Reshaping a minibinder for a thiamine phosphate synthase/TenI domain

The surface this binder covers is a broad stretch of strands, flanking helices and connecting loops, where hydrophobic side chains mingle with charged groups and accessible backbone. It belongs to a thiamine phosphate synthase/TenI domain-containing protein from Alphaproteobacteria. Every structure and binding outcome here comes from computation, with no experiment behind it.

Target sequence: MKDLTLGVTCHGSRHLAMQAGEDGADYVAFGAFYPTTTKVPPEMADIETLRWWAQVMEVPCVAIGGITAENCTPLVQAGADFLAVVGAVWNHPGGPAAGVRAMIKAMETA

Starting minibinder, 92 residues: RFPDAIINPYPRPRSRRARRLMRRLAAAFEAALRDPEISARYGPVRRAFRELGRPIGLAPYDPDDLPTSPEEALRRADPGALFLVVVASLPR

The predicted pose of the binder on its target:
């Protein structure tokens, strides 16, 4: 069997994230944190849930939903292991490469 | 549909599990570049990461349609289904 990477979205739920970790997920995702046009979320995630997870759990966490270079700082400071972005890269006015540079610069100054 | 970007916010992933995850996703991205469509799509992005001294990775799930349990994730996992682009930060 190939070594598969299993990711699970938990939205804003600590309980679902705990369950996913106990059930062997390789990472858990929380979101959405900010308004987004890619999908209508069932509920918004709380940054304190992300902070709690990052402090107490070893399973990596991914923050998703509405993240840009201009709003990523609180998520980085809360301890997100990864940020999942859509529009900030692929719809960046200067193109995807410029979007990546902007995100990385923002993360470095967080 | 092309995968979204997942970007690691730290120069070095905070934990052993996060570092391991980043290495697995980066290996998946390098394998995916053999596909000309993927290589063309991610060329400019890959160059940006290289100039910044950072690896790029892909994950097997669309961040907008992630499974809601590990059982579902295992059923849906496809190493060839490249939904995410992940940035790892390495020591400078």

Each round makes replacements in the working design, meaning the best binder so far. Replaced residues always belong to the binder.

Round 1. What's the binding outcome of P9->A + A77->I? Prediction: a reduction. Binder P9, in the first strand, nestles among target V76, A80, D81, F82 and M107, whereas alanine makes only a backbone hydrogen bond with target D81. Binder I77 reaches target L4 better than alanine does, but the lost proline packing may outweigh that gain.

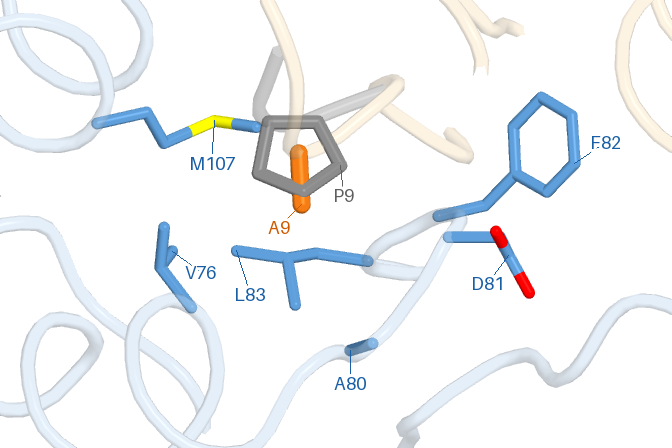
P9->A is shown with the old side chain gray, the new one orange, and target V76, A80, D81, F82, L83 and M107 blue. Throughout, dashed lines are the polar contacts of just the one model drawn; the text counts only contacts that most of the models share.

Round 2. What would you expect from N8->K + R14->W + Y42->F? Prediction: weaker binding, likely. Binder R14, in a loop, forms a salt bridge with target D81. Tryptophan lies against D81 and F82 but cannot pair with the charge. Binder K8 loses the asparagine's hydrogen bond to the target backbone, while F42 still meets target W90. The binder also shifts, so the cost may be shared.

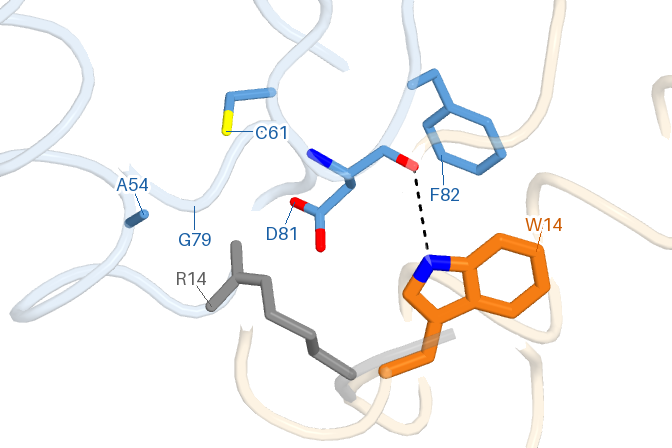
R14->W is shown with target A54, C61, G79, D81 and F82.

Round 3. Is I6->L + F49->K + E51->L worse at binding than the working design? Prediction: yes, far worse. Beforehand, binder I6 lies against target V62, F82, L83 and A84. In the binder's second helix, F49 covers target V100 and I104, and E51 pairs with target R101. Putting a charge by a hydrophobic patch and removing a salt bridge could both hurt, but the variant cannot be placed reliably enough to tell.

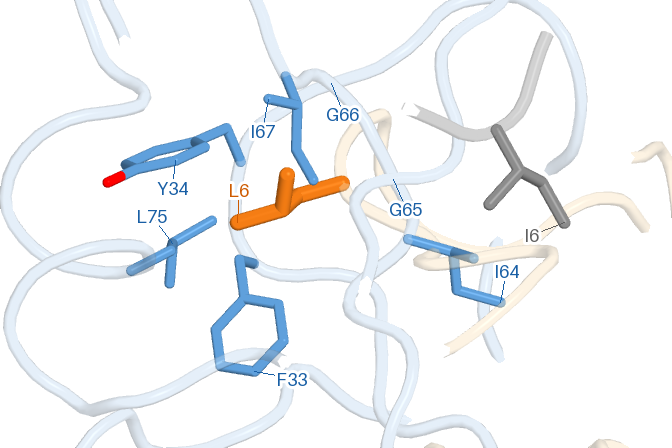
I6->L is laid onto the earlier pose, with target F33, Y34, I64, I67 and L75 among the residues drawn.

Round 4. Does A18->V + A48->S gain or lose affinity? Prediction: it loses a great deal, and its position becomes uncertain. Binder A18, in the first helix, sits against target P60 and D81, and A48, in the second, against target A97, V100 and R101. Branched valine may crowd one site, and polar serine may suit the other poorly.

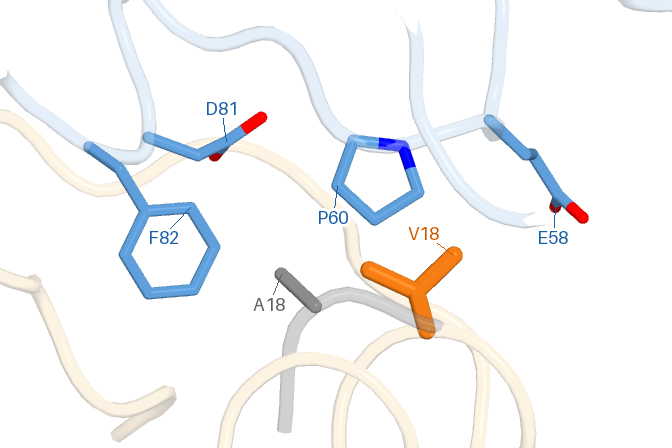
A18->V is shown with target E58, P60, D81 and F82.

Round 5. What does R41->I + V86->D do to binding? Prediction: it reduces it. Binder position 41, in the second helix, touches target W90 with either side chain, and D86, in the third strand, adds a hydrogen bond to target H11. However, the binder moves, and its I7, N8 and P9 lose contacts with target V85, D81 and F82, respectively. The new bond apparently cannot make up the difference.

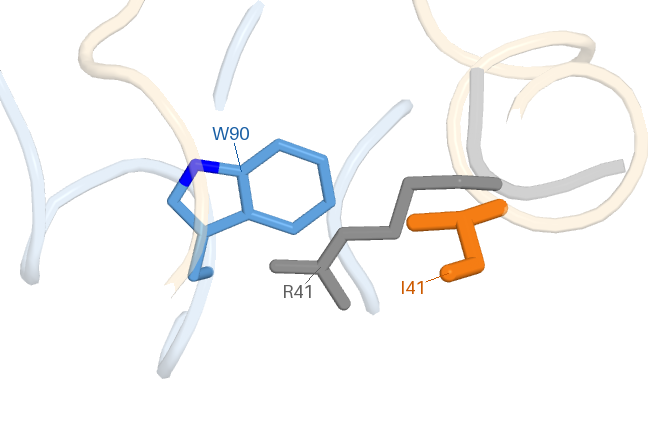
R41->I is shown with target W90.

Round 6. What should we expect from I6->W + R41->D + V86->W? Prediction: much weaker binding, with no dependable bound structure. Binder I6 normally rests on the target strand around F82, R41 leans on target W90, and binder V86 has no lasting partner. Tryptophan may be too bulky at position 6, though that effect is not isolated.

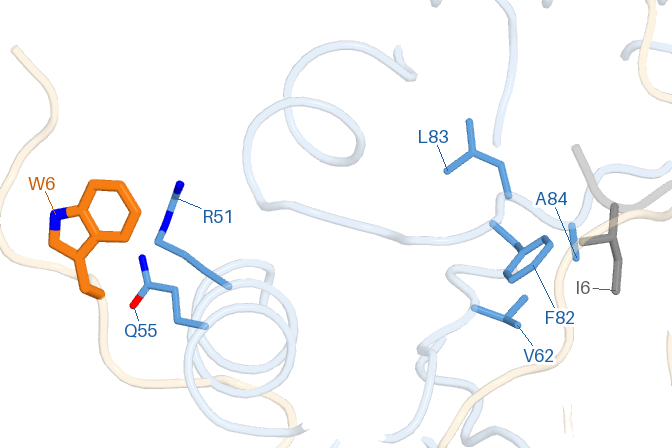
I6->W is laid onto the earlier pose beside target R51, Q55, V62, F82, L83 and A84.

Round 7. Does L21->W + P67->L + T68->F bind worse than the working design? Prediction: yes, by a wide margin. Binder L21, in the first helix, fits against target Y27, P60 and F82. In a binder loop, P67 shares a backbone hydrogen bond with target T9, which T68 only grazes. Larger side chains might disrupt either region, but there is no trustworthy pose to inspect.

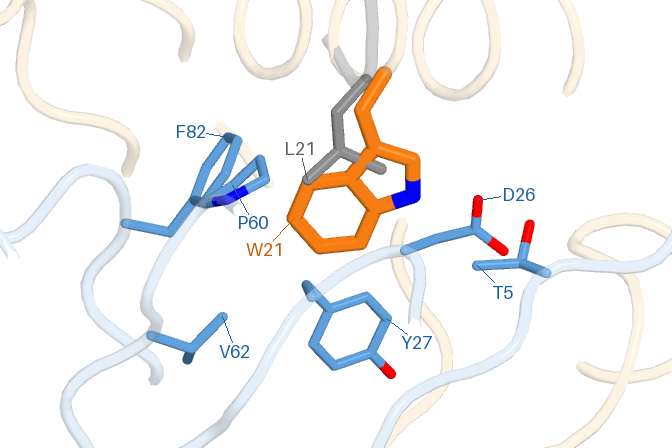
L21->W is shown with target T5, D26, Y27, P60, V62 and F82.

Round 8. Is affinity gained or lost with P9->L + P79->D + V87->L? Prediction: it is lost. Binder L9 leaves the proline's site around target V76 and F82, meeting target M103 and M107 and bonding to the L83 backbone. Neither D79 nor L87 of the binder holds a steady contact. The first strand seems to slip, since binder D4, A5 and I6 also lose contacts.

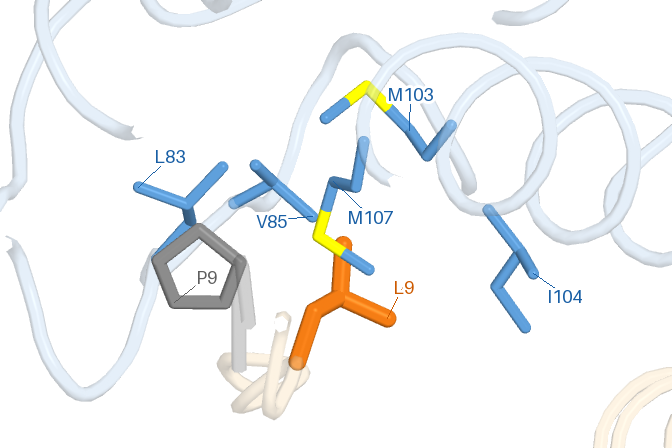
P9->L is shown with the old binder laid onto the new pose, near target L83, V85, M103, I104 and M107.

Round 9. What's the binding outcome of F49->A alone? Prediction: a large reduction, leaving the binder without a reliable placement. Alanine removes the ring that covers target V100 and I104. In this version of the binder, that hydrophobic contact appears to be an important anchor.

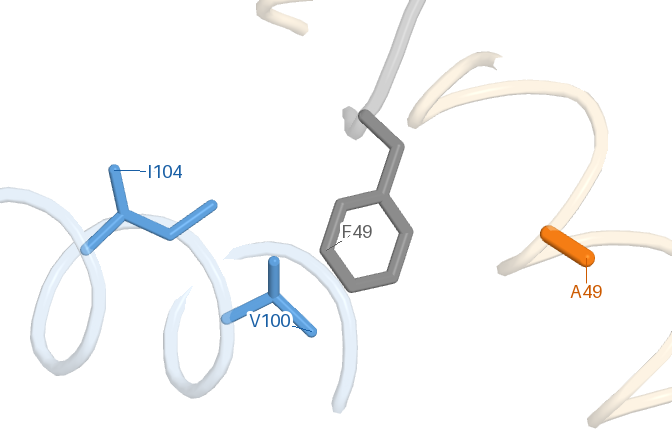
F49->A is laid onto the earlier pose beside target V100 and I104.

Round 10. What would you expect from I7->W + P9->I? Prediction: far weaker binding, likely. Binder I7 pairs with the backbone of target L83 and tucks against target V85, M103 and M107, while P9 occupies the neighbouring site. Added bulk may spoil the strand's fit, although the new contacts cannot be assigned. The starting binder remains the working design.

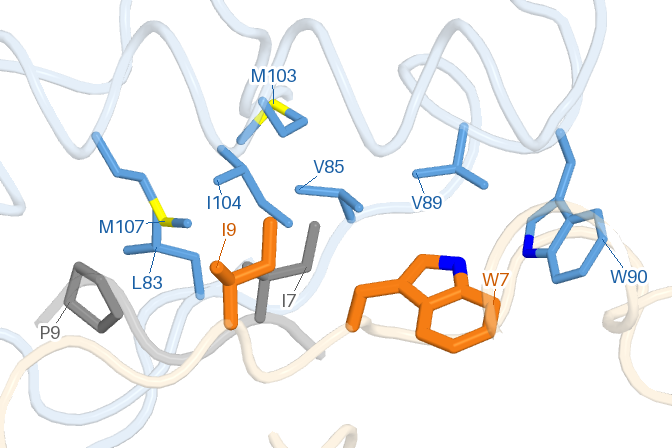
I7->W + P9->I is laid onto the earlier pose near target L83, V85, V89, W90, M103, I104 and M107.

Round 11. Is A81->S worse at binding than the working design? Prediction: no, it is better. Neither side chain at this loop position steadily touches the target, so direct contacts do not explain the gain. The binder settles differently: its L84 and V86 form backbone hydrogen bonds with target T5, and its P70 meets target L6, while its I6 and I7 give up some packing. Serine may favor a loop shape that permits this pairing. S81 is carried forward.

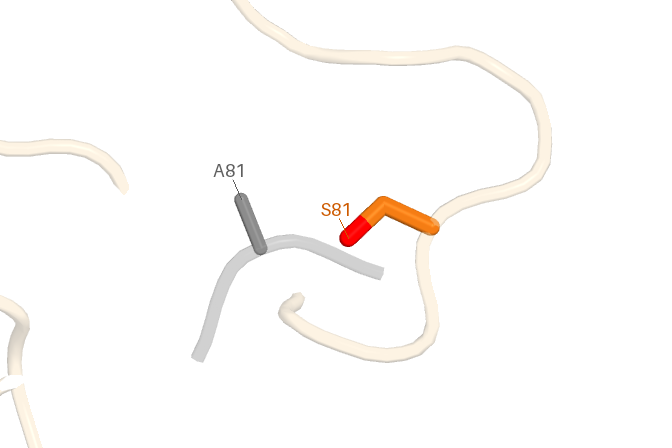
A81->S is shown with the old binder laid onto the new pose and no target residue close enough to draw.

Round 12. Does R17->E + L21->F + V45->L gain or lose affinity? Prediction: it loses heavily, and no clear pose emerges. Binder R17 lies along target E58, V59 and P60, where glutamate could be repelled by E58. Binder L21, against target Y27, P60 and F82, and V45, against target W90, P96 and V100, both grow and may no longer fit.

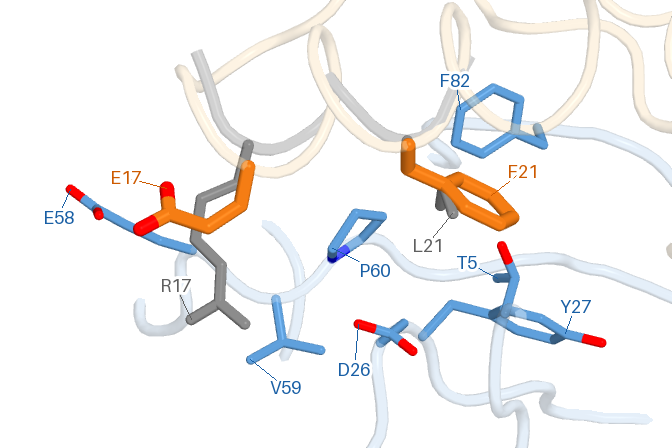
R17->E + L21->F is shown with target T5, D26, Y27, E58, V59, P60 and F82.

Round 13. What happens to binding with A18->R + V86->L + R92->Y? Prediction: a steep reduction. In the working design, binder A18 sits against target P60, D81 and F82, binder V86 pairs with the backbone of target T5 and G7, and R92 hydrogen-bonds to target H11. The variant's placement is unresolved. Crowding at position 18 would fit both this result and round 4, though neither isolates it.

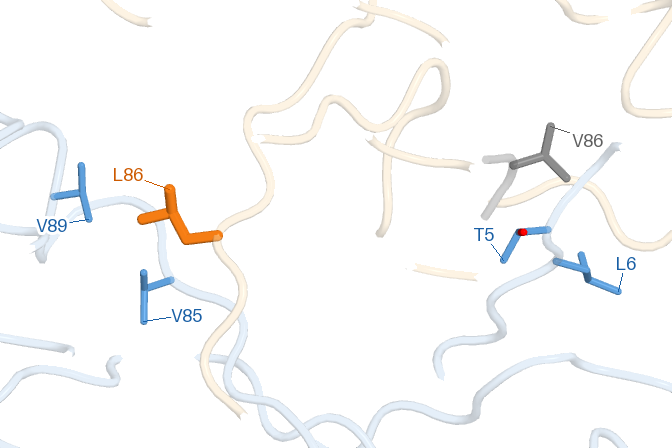
V86->L is laid onto the earlier pose beside target T5, L6, V85 and V89.

Round 14. What should we expect from Y10->R + F49->A? Prediction: stronger binding, probably. Binder Y10, in a loop, simply rests on target V76. R10 hydrogen-bonds to the backbone of target V76 and A80, and both lies against D81 and pairs with its backbone. Arginine's long reach and hydrogen-bond donors suit such a run of carbonyls.

Binder A49, meanwhile, only brushes target V100 and I104, and some backbone pairing with target T5 and G7 disappears. The same alanine is very costly in round 9, so R10, the pose that comes with S81, or both may make the ring dispensable. Both replacements join the working design.

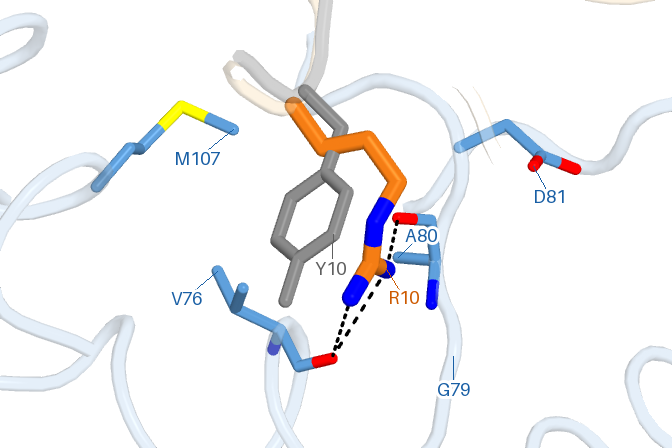
Y10->R is shown with target V76, G79, A80, D81 and M107.

Round 15. Does I56->V + L82->V + L90->Y bind worse than the working design? Prediction: no, it binds better. Near the binder's end, L90 scarcely reaches target L16. Y90 spreads across target V8, L16, Q19 and A20, hydrogen-bonds to D23, and uses its backbone to bond with T9 and H11. Binder V86 and A88 also regain their pairing with target T5 and G7.

In the binder's loops, position 56 stays at the fringe of target V100 and I104, and position 82 loses its bonds to target T5. A better-seated third strand plausibly explains the gain, but no single replacement can claim it. All three are kept.

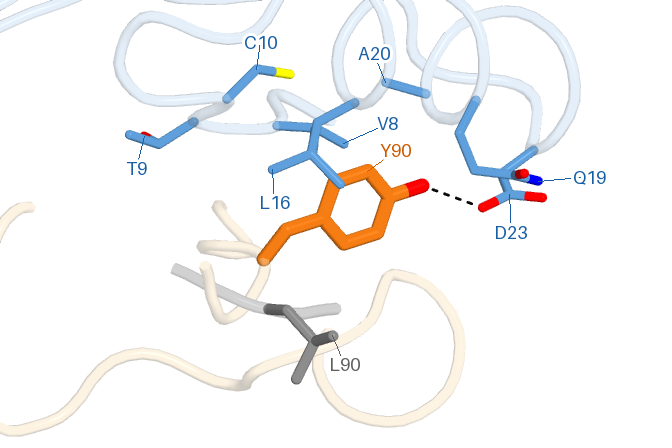
L90->Y is shown with the old binder laid onto the new pose, among target V8, T9, C10, L16, Q19, A20 and D23.

Round 16. Is affinity gained or lost with V82->P + L84->P + Y90->L? Prediction: it is gained. Binder L90 gives up target Q19, A20 and D23 but keeps V8, L16 and the bonds to T9 and H11, so those contacts do not require tyrosine. Binder P82 just skims target K2, and P84 retains the backbone bond to target T5 while losing packing with K2 and L4. The prolines may stiffen the loop leading into the strand. Elsewhere, binder D4, R10 and L25 gain contacts with target V86, G79 and F82, respectively. These replacements are kept.

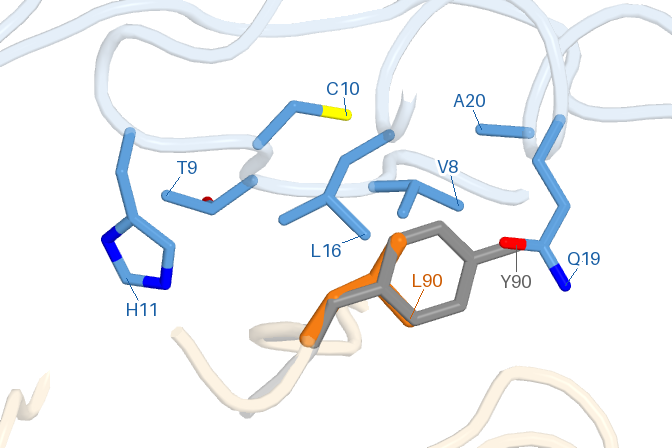
Y90->L is shown with target V8, T9, C10, H11, L16, Q19 and A20.

The round 16 design is the best overall, with a confidently modelled interface and far better predicted binding than the start. Its net changes are Y10->R + F49->A + I56->V + A81->S + L82->P + L84->P.

Final sequence: RFPDAIINPRPRPRSRRARRLMRRLAAAFEAALRDPEISARYGPVRRAARELGRPVGLAPYDPDDLPTSPEEALRRADPGSPFPVVVASLPR

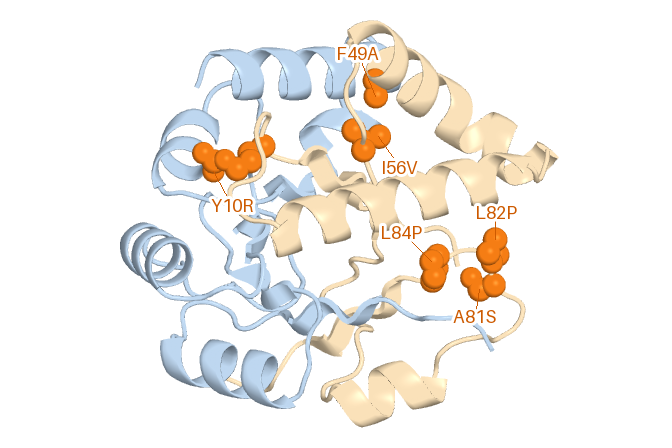
The final complex is shown with the target pale blue, the binder pale orange, and side chains that differ from the start as orange spheres.

The predictions favor a binder that pairs its backbone with the target's strands: binder I6 and N8 with target V85 and L83, and binder P84, V86, A88 and L90 along target T5 to T9. They favor serine at binder position 81 and accept prolines at 82 and 84. Around target D81 and the nearby carbonyls, they favor arginines at binder positions 10 and 14.

On the helices, the favored design keeps small alanines at binder positions 18 and 48, medium-sized hydrophobic L21 and V45 against target F82 and W90, and a salt bridge from binder E51 to target R101. The predictions discourage extra bulk at binder positions 6, 7, 18 and 21, replacing P9, and placing an acid beside target E58, although these warnings all come from combined replacements. Removing the ring at binder position 49 is tolerated here only alongside S81 and R10, so its predicted value depends on the rest of the interface.